# Mutating a nanobody against the phosphocarrier protein HPr

Target, phosphocarrier protein HPr (Terrabacteria group): MPEIKVRIASPVGLHARPASQFVKAAARHGGPVSIARPGAEPVDARSMLSVLSLAIGHGEEVVITAEGDNADATLAELSRLVSTADA

Starting nanobody, numbered sequentially along the chain like the target: QVQLVESGGGSVQAGGSLRLSCVASGDTLIIYIMGWFRQAPGKEREGVAALDVGSGETYYADSVKGRFTVSLDNAKNTVYLQMNSLKPEDTALYYCAAIGAIPIGGGRARNKIYWGQGTQVTVSA

Here is the predicted structure of the unmutated complex.
């Protein structure tokens, strides 16, 4: 099951617009997508409420996992979205 | 220290309505999200509804869409949850939550989530 570790570059962390963009991209994937703090239970990355509940801040590392066809491409897109600083 | 105080919980029959309120007070921080989570006995806490303070966008769990409405009164620092068409499965302890940040310079922030004490909602068949 493909996964990727990525550090959140957004100065405000993974909330508001950055979280909305992330969740929308995850929702376009044709299968499950999960996000977690390292070593913690994953939450549904396609659920805005679940992603917001992590309260991920700038510079924090997360683990993103995707299942199904095109999972590697989805992980690459999601990684790019959160690792590109956009103040 | 931010304090969140919930109110409006109680007991109602199925089909009824309740309105929850949550007043934020305490030390100033930049609040990005205010919302509601709930936990029923023997279950994990789940998200119910949230509101982006800046944009006004709202988010809902599928199980409550069309029945619950989250709203914000900025002047009173109060978030509301209007719960209509209540079902026994909505029975839970409802928590107010706020996600905010302390600016650390350069447009960066350190995020923190605050929780209220919870208010009980009980829906009888």
């Amino acid at each position: 099951m493909p996964e990727i570790k990525v550090r959140i570059a957004s100065p405000v962390g993974l909330h508001a617009r950055p979280a909305s963009q992330f969740v929308k991209a995850a929702a376009r994937h044709g299968g499950p997508v999960s996000i977690a703090r390292p070593g913690a239970e994953p939450v549904d990355a396609r659920s805005m409420l679940s992603v917001l509940s992590l309260a991920i801040g700038h510079g924090e590392e997360v683990v993103i996992t995707a299942e199904g066809d095109n999972a590697d491409a989805t992980l690459a897109e999601l990684s790019r979205l959160v690792s590109t600083a956009d103040a | 220290q931010v304090q969140l105080v919930e109110s409006g919980g109680g007991s109602v029959q199925a089909g009824g309505s309740l309105r929850l309120s949550c007043v934020a007070s305490g030390d100033t921080l930049i609040i990005y999200i205010m919302g509601w989570f709930r936990q029923a006995p023997g279950k994990e806490r789940e998200g119910v509804a949230a509101l982006d303070v800046g944009s006004g966008e709202t988010y809902y769990a599928d199980s409550v869409k069309g029945r619950f409405t989250v709203s914000l009164d900025n002047a009173k620092n109060t978030v509301y949850l209007q719960m209509n068409s209540l079902k026994p499965e909505d029975t839970a302890l409802y928590y107010c939550a706020a996600i905010g940040a302390i600016p650390i310079g350069g447009g960066r922030a350190r995020n923190k989530i605050y929780w209220g004490q919870g208010t009980q909602v009980t829906v009888s068949a």

Every structure and binding outcome here is a computational prediction, and none comes from an assay.

## 1. Y59D

Consider Y59D, in CDR2. Relative to the incumbent (the best design so far, here the starting nanobody), predicted affinity is lowered. The binder's Tyr59 rests against Met48 and Leu49, hydrophobic residues on a target helix. The variant cannot be placed with confidence, so its contacts are unknown, but a short, charged aspartate is probably a poor partner for this greasy surface.

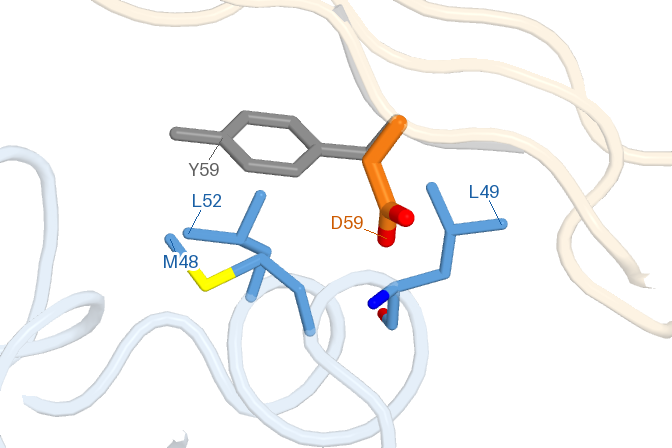
Y59D superimposed on the incumbent's pose near target Met48, Leu49 and Leu52, with the old side chain gray, the new one orange and target residues blue. The close-ups each come from a single predicted structure, whose polar contacts are dashed; the text goes by what most predictions agree on, which may be fewer bonds.

## 2. A109G and N111V

Relative to the incumbent, the CDR3 mutations A109G and N111V make the predicted interaction neither stronger nor weaker. Ala109 only grazes target Pro11 and His58, and glycine makes no lasting contact. Asn111 hydrogen-bonds to the target backbone at Val12 and Ile56 and leans on Gly57. Valine cannot make those side-chain bonds and instead packs against target Val12 and His15. New packing may offset lost bonds, though the two mutations cannot be judged separately. The incumbent stays.

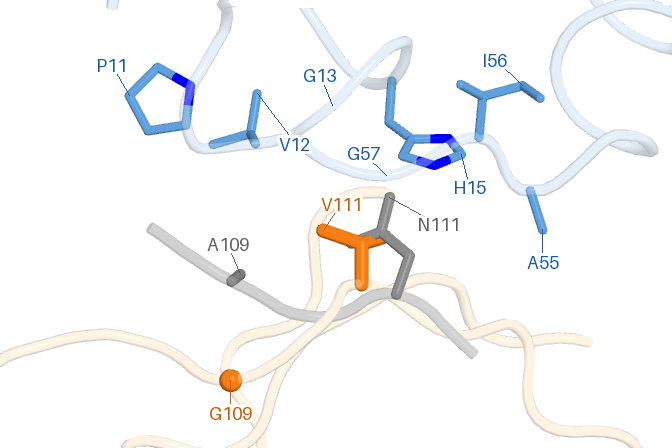
A109G and N111V, with target residues including Pro11, Val12, His15 and Ile56.

## 3. Y59V

Y59V may leave the binder about as potent at binding the target as the incumbent, according to the prediction. Valine is much smaller than tyrosine but remains hydrophobic, which could suit target Met48 and Leu49. This is tentative, because the variant's pose is uncertain. The mutation is not kept.

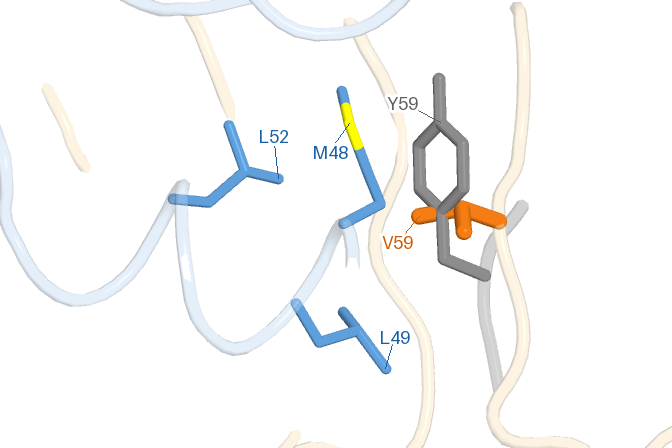
Y59V beside target Met48, Leu49 and Leu52.

## 4. Y59R

Consider Y59R. Predicted affinity falls below the incumbent's. Arginine replaces the ring lying on target Met48 and Leu49 with a flexible, positively charged side chain, and no reliable pose emerges. Since aspartate also does poorly while valine is tolerated, the likely problem is charge of either sign.

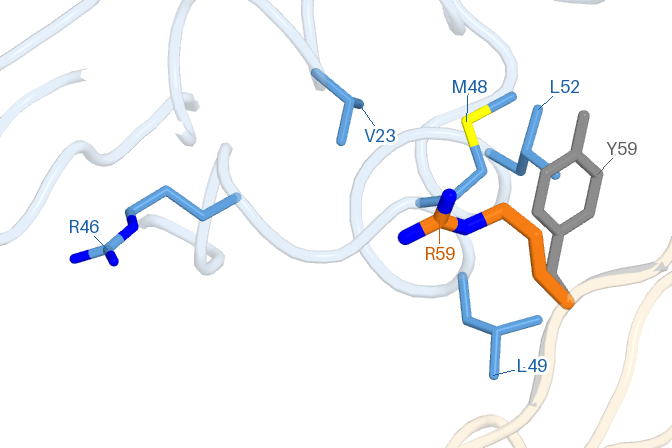
Y59R superimposed on the incumbent's pose, with target residues including Arg46, Met48 and Leu49.

## 5. I113F

Relative to the incumbent, I113F in CDR3 makes the modelled interaction weaker. The binder's Ile113 sits against Ala55 in a target loop. Phenylalanine is also hydrophobic, but its broad, rigid ring may not fit the same space. Without a dependable pose for the variant, crowding remains a guess.

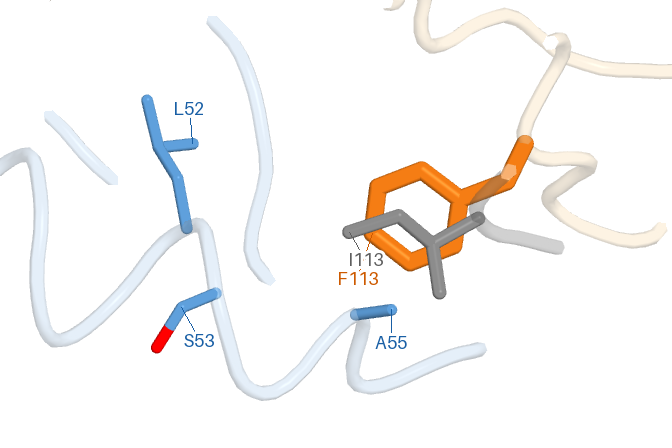
I113F beside target Leu52, Ser53 and Ala55.

## 6. Y59K

Y59K is predicted to render the binder less potent at binding the target than the incumbent. The pose is again unresolved. Lysine has a hydrocarbon stem, but its charged tip prefers water, so it probably substitutes poorly for tyrosine against target Met48 and Leu49.

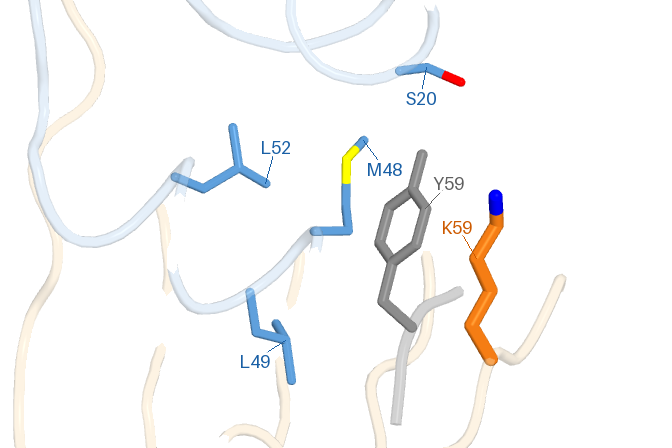
Y59K beside target Ser20, Met48, Leu49 and Leu52.

## 7. I31N

Consider I31N, in CDR1. Relative to the incumbent, predicted affinity is greatly raised. Ile31 has no consistent contact with the target, and Asn31 merely brushes target His15. The added packing lies elsewhere: the binder's Ala101 meets target Val12 and His15, and its Ile113 reaches target Ser53.

The contacts of Asn31 itself do not explain so large a gain. Swapping an unengaged hydrophobic side chain for a polar one may let the loops settle differently against the target. This variant becomes the incumbent.

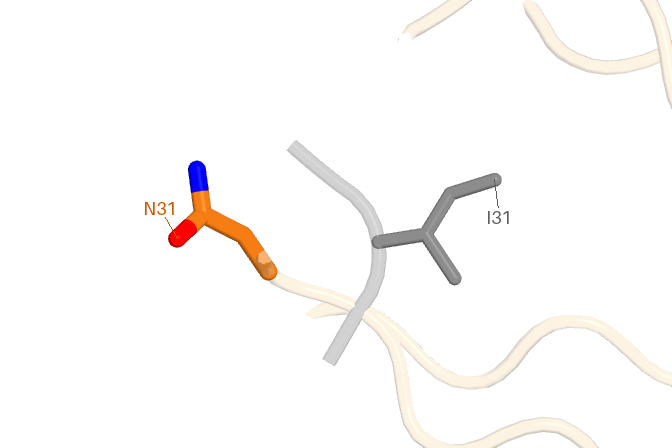
I31N, with the earlier binder superimposed on the variant's pose and no target residue near enough to draw.

## 8. P103R and A109G

Relative to the incumbent, which now carries I31N, the CDR3 mutations P103R and A109G make the predicted interaction stronger. Neither proline nor arginine at 103 holds a contact with the target. Ala109 in the incumbent packs on target Val12 and forms a backbone-to-backbone hydrogen bond with Pro11, whereas Gly109 makes such a bond with target His58.

The binder's Arg110 now lies against target Ala55 and Arg37, despite sharing the latter's positive charge, while its Asn111 stops packing on target Ile56 and Gly57. Removing a proline and adding a glycine both loosen a backbone, which may let CDR3 reseat itself. Neither mutation can be credited alone, and both are carried forward in the new incumbent.

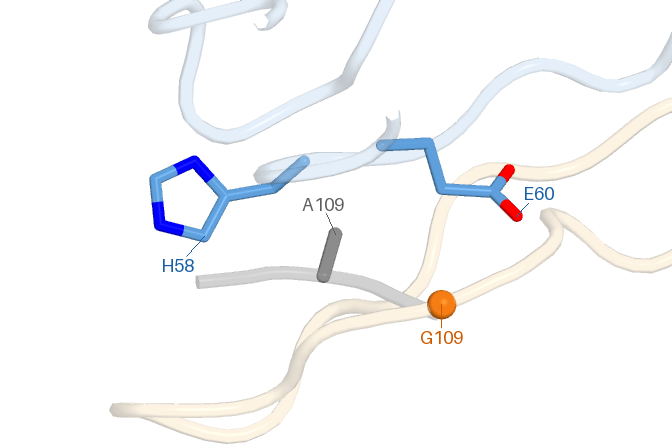
A109G near target His58 and Glu60, with the earlier binder superimposed on the variant's pose.

## 9. G106P

G106P, in CDR3, may render the binder far less potent at binding the target than the incumbent, by prediction. Neither residue has a persistent contact with the target, so contacts offer no explanation. Glycine can adopt backbone angles that proline cannot, and the loop may need that freedom to position its contacting residues.

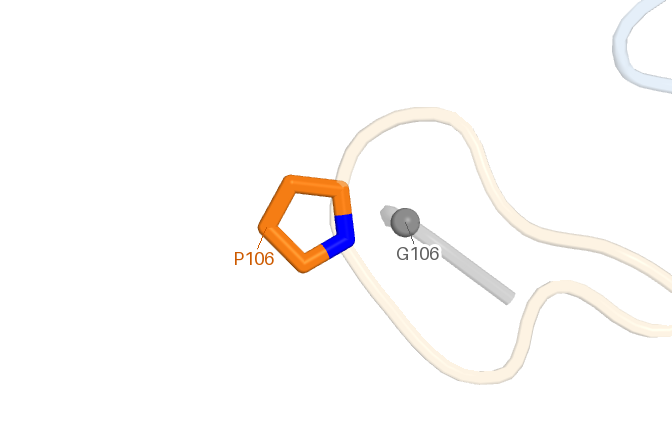
G106P, with no target residue near enough to draw.

## 10. I33M and A50T

Consider I33M in CDR1 together with A50T in CDR2. Predicted affinity drops far below the incumbent's. Met33 touches the same target residues as Ile33: His15, Ala16 and Leu52. Ala50 only skims target Leu49, while Thr50 presses against both Leu49 and Leu52.

Meanwhile, the binder's Arg110 leaves target Arg37 and Ala55. The altered side chains may shift the binder enough to disturb CDR3, although neither can be blamed individually. More local packing does not guarantee a better interface.

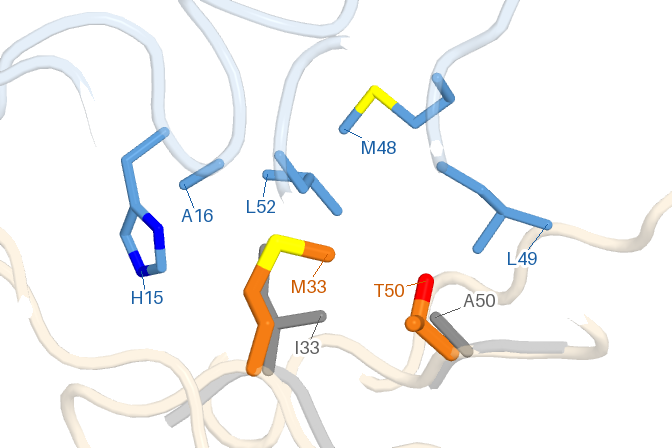
I33M and A50T beside target His15, Ala16, Met48, Leu49 and Leu52.

## 11. N111R

Relative to the incumbent, N111R makes the computed interaction weaker. Asn111 hydrogen-bonds to the target backbone at Val12, Ile56 and Ala55, and also packs against Ala55. Arginine retains only the packing. The binder's Tyr59 gains contact with target Leu49, but its Ile33 loses Ala16 and its Ala101 loses Val12.

Valine was tolerated here alongside A109G in the starting design, so lost hydrogen bonds may be only part of the cost. Arginine's length and charge probably also fit poorly between these target loops.

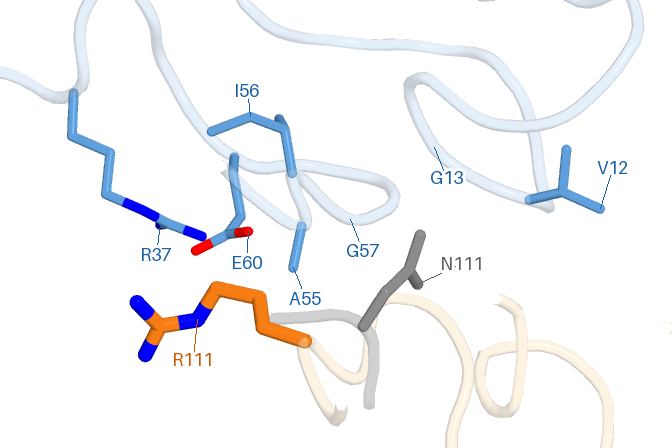
N111R, with target residues including Val12, Arg37, Ala55 and Ile56.

## 12. G100D

G100D, in CDR3, is predicted to render the binder much less potent at binding the target than the incumbent. Gly100 lightly touches target His15, and Asp100 forms a hydrogen bond to it through its own backbone. The binder's Arg108 also comes close to the like-charged target Arg7. That repulsion, the loss of glycine's flexibility or the cost of a charge near the interface could outweigh the new bond.

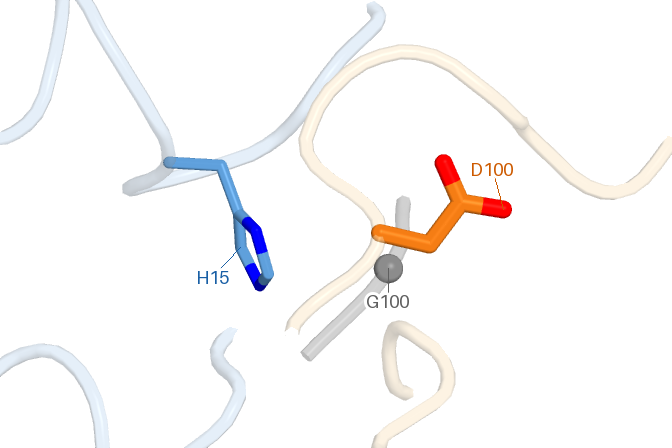
G100D beside target His15.

## 13. Y59K

Consider Y59K again, now in the background of I31N, P103R and A109G. Relative to the incumbent, predicted affinity is sharply lowered. Tyr59 here packs only against target Met48, yet replacing it leaves the binder without a trustworthy pose. The apparent intolerance of charge at this position persists in the new background.

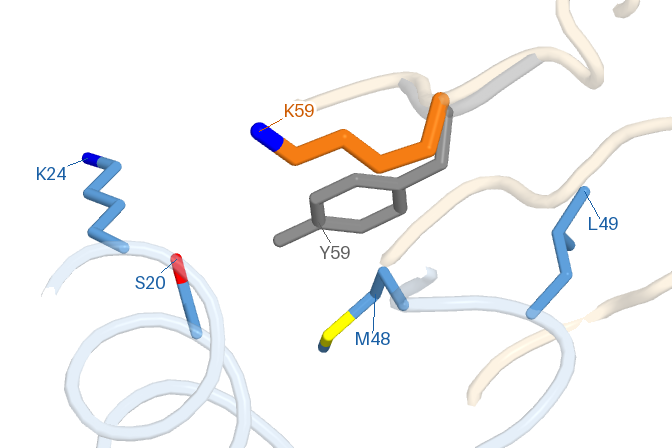
Y59K superimposed on the incumbent's pose near target Ser20, Lys24, Met48 and Leu49.

## 14. A101K and N111A

Relative to the incumbent, A101K with N111A makes the predicted interaction far weaker. Ala101 nestles against target Val12 and His15, where a long, charged lysine may not fit. Alanine at 111 lacks the amide that lets asparagine bond to the target backbone. Either change could be responsible, and the pose is too uncertain to show what replaces the old contacts.

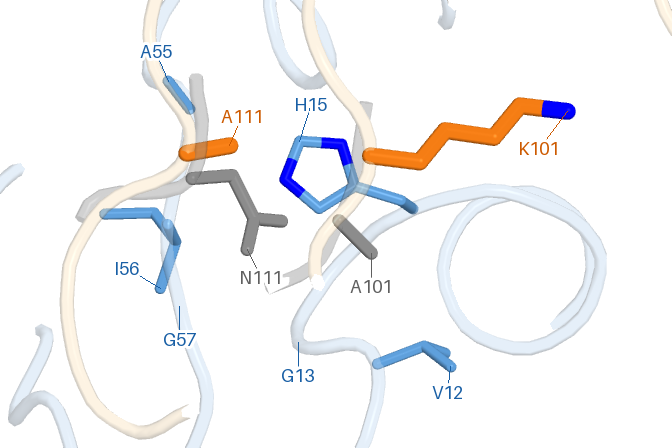
A101K and N111A, with target residues including Val12, His15, Ala55 and Ile56.

## 15. Y59F and N111Y

Y59F with N111Y may render the binder far less potent at binding the target than the incumbent, the prediction indicates. Phe59 preserves the packing on target Met48. Tyr111 gives up asparagine's hydrogen bonds, instead bonding to the target backbone at Leu52 and spreading across His15, Ala55, Ile56 and Gly57.

The binder's Ala101 loses target His15, its Gly109 loses the bond to His58, and its Arg110 moves away from the charge of Arg37. This suggests that the bulky ring at 111 displaces CDR3, though a contribution from Y59F cannot be excluded.

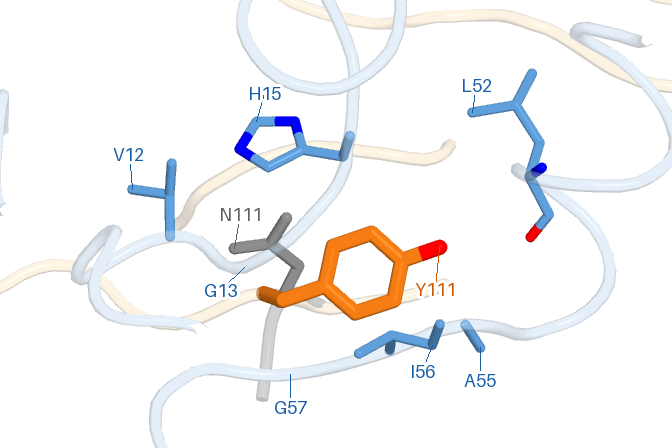
N111Y among target residues including Val12, His15, Leu52 and Ala55, with the earlier binder superimposed on the variant's pose.

## 16. I33K

Consider I33K. Relative to the incumbent, predicted affinity is greatly lowered. Ile33 bridges target His15 and Ala16, in a loop, and Leu52, in a helix. The variant has no well-defined pose, but lysine would probably bury a charge on this largely nonpolar surface.

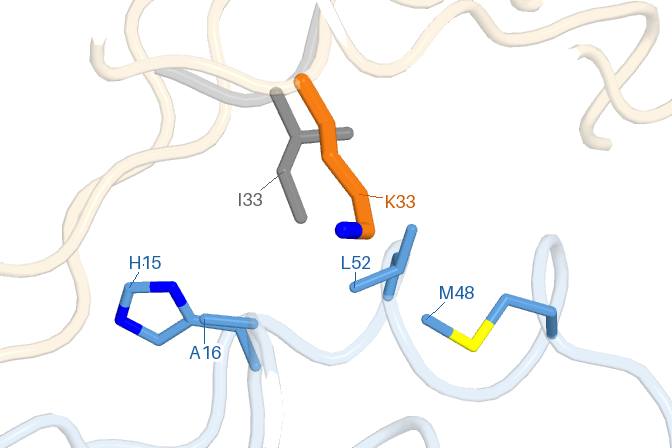
I33K beside target His15, Ala16, Met48 and Leu52.

## The resulting design

The best design carries I31N, P103R and A109G. It is predicted to bind far better than the starting nanobody, and its interface is modelled with confidence.

Final sequence: QVQLVESGGGSVQAGGSLRLSCVASGDTLINYIMGWFRQAPGKEREGVAALDVGSGETYYADSVKGRFTVSLDNAKNTVYLQMNSLKPEDTALYYCAAIGAIRIGGGRGRNKIYWGQGTQVTVSA

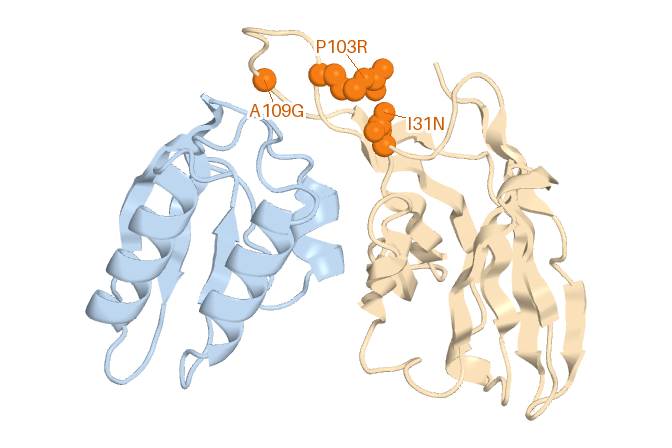
The whole final complex, with the target pale blue, the binder pale orange and side chains that differ from the start as orange spheres.

## What HPr wants from a binder

The predictions favor uncharged, hydrophobic side chains over the target's helical patch and the neighboring His15. The binder's Ile33 and Ile99 cover His15 and Leu52, Tyr59 covers Met48, and Phe37 and Ile113 meet Ser53, with Ile113 also on Ala55. Positions 37 and 99 are never varied, so their roles rest on modelled contacts alone.

Against the target's loops, the predictions favor compact residues and hydrogen bonds to the backbone. The binder's Ala101 fits against Val12 and His15, Asn111 bonds to Val12, Ala55 and Ile56, and Gly109 bonds to His58. Its Arg108 and Arg110 add packing on His58 and on Arg37 and Ala55, respectively. Away from close contact, polar asparagine is favored over isoleucine at 31, and Arg103 is favored as a pair with Gly109.

The changes to avoid, by these predictions, are a charge at binder position 33 or 59, phenylalanine at 113, large side chains at 111, aspartate for Gly100 and proline for Gly106. The pairs I33M with A50T and A101K with N111A are also disfavored. An added contact is worth having only if the rest of the interface stays in place.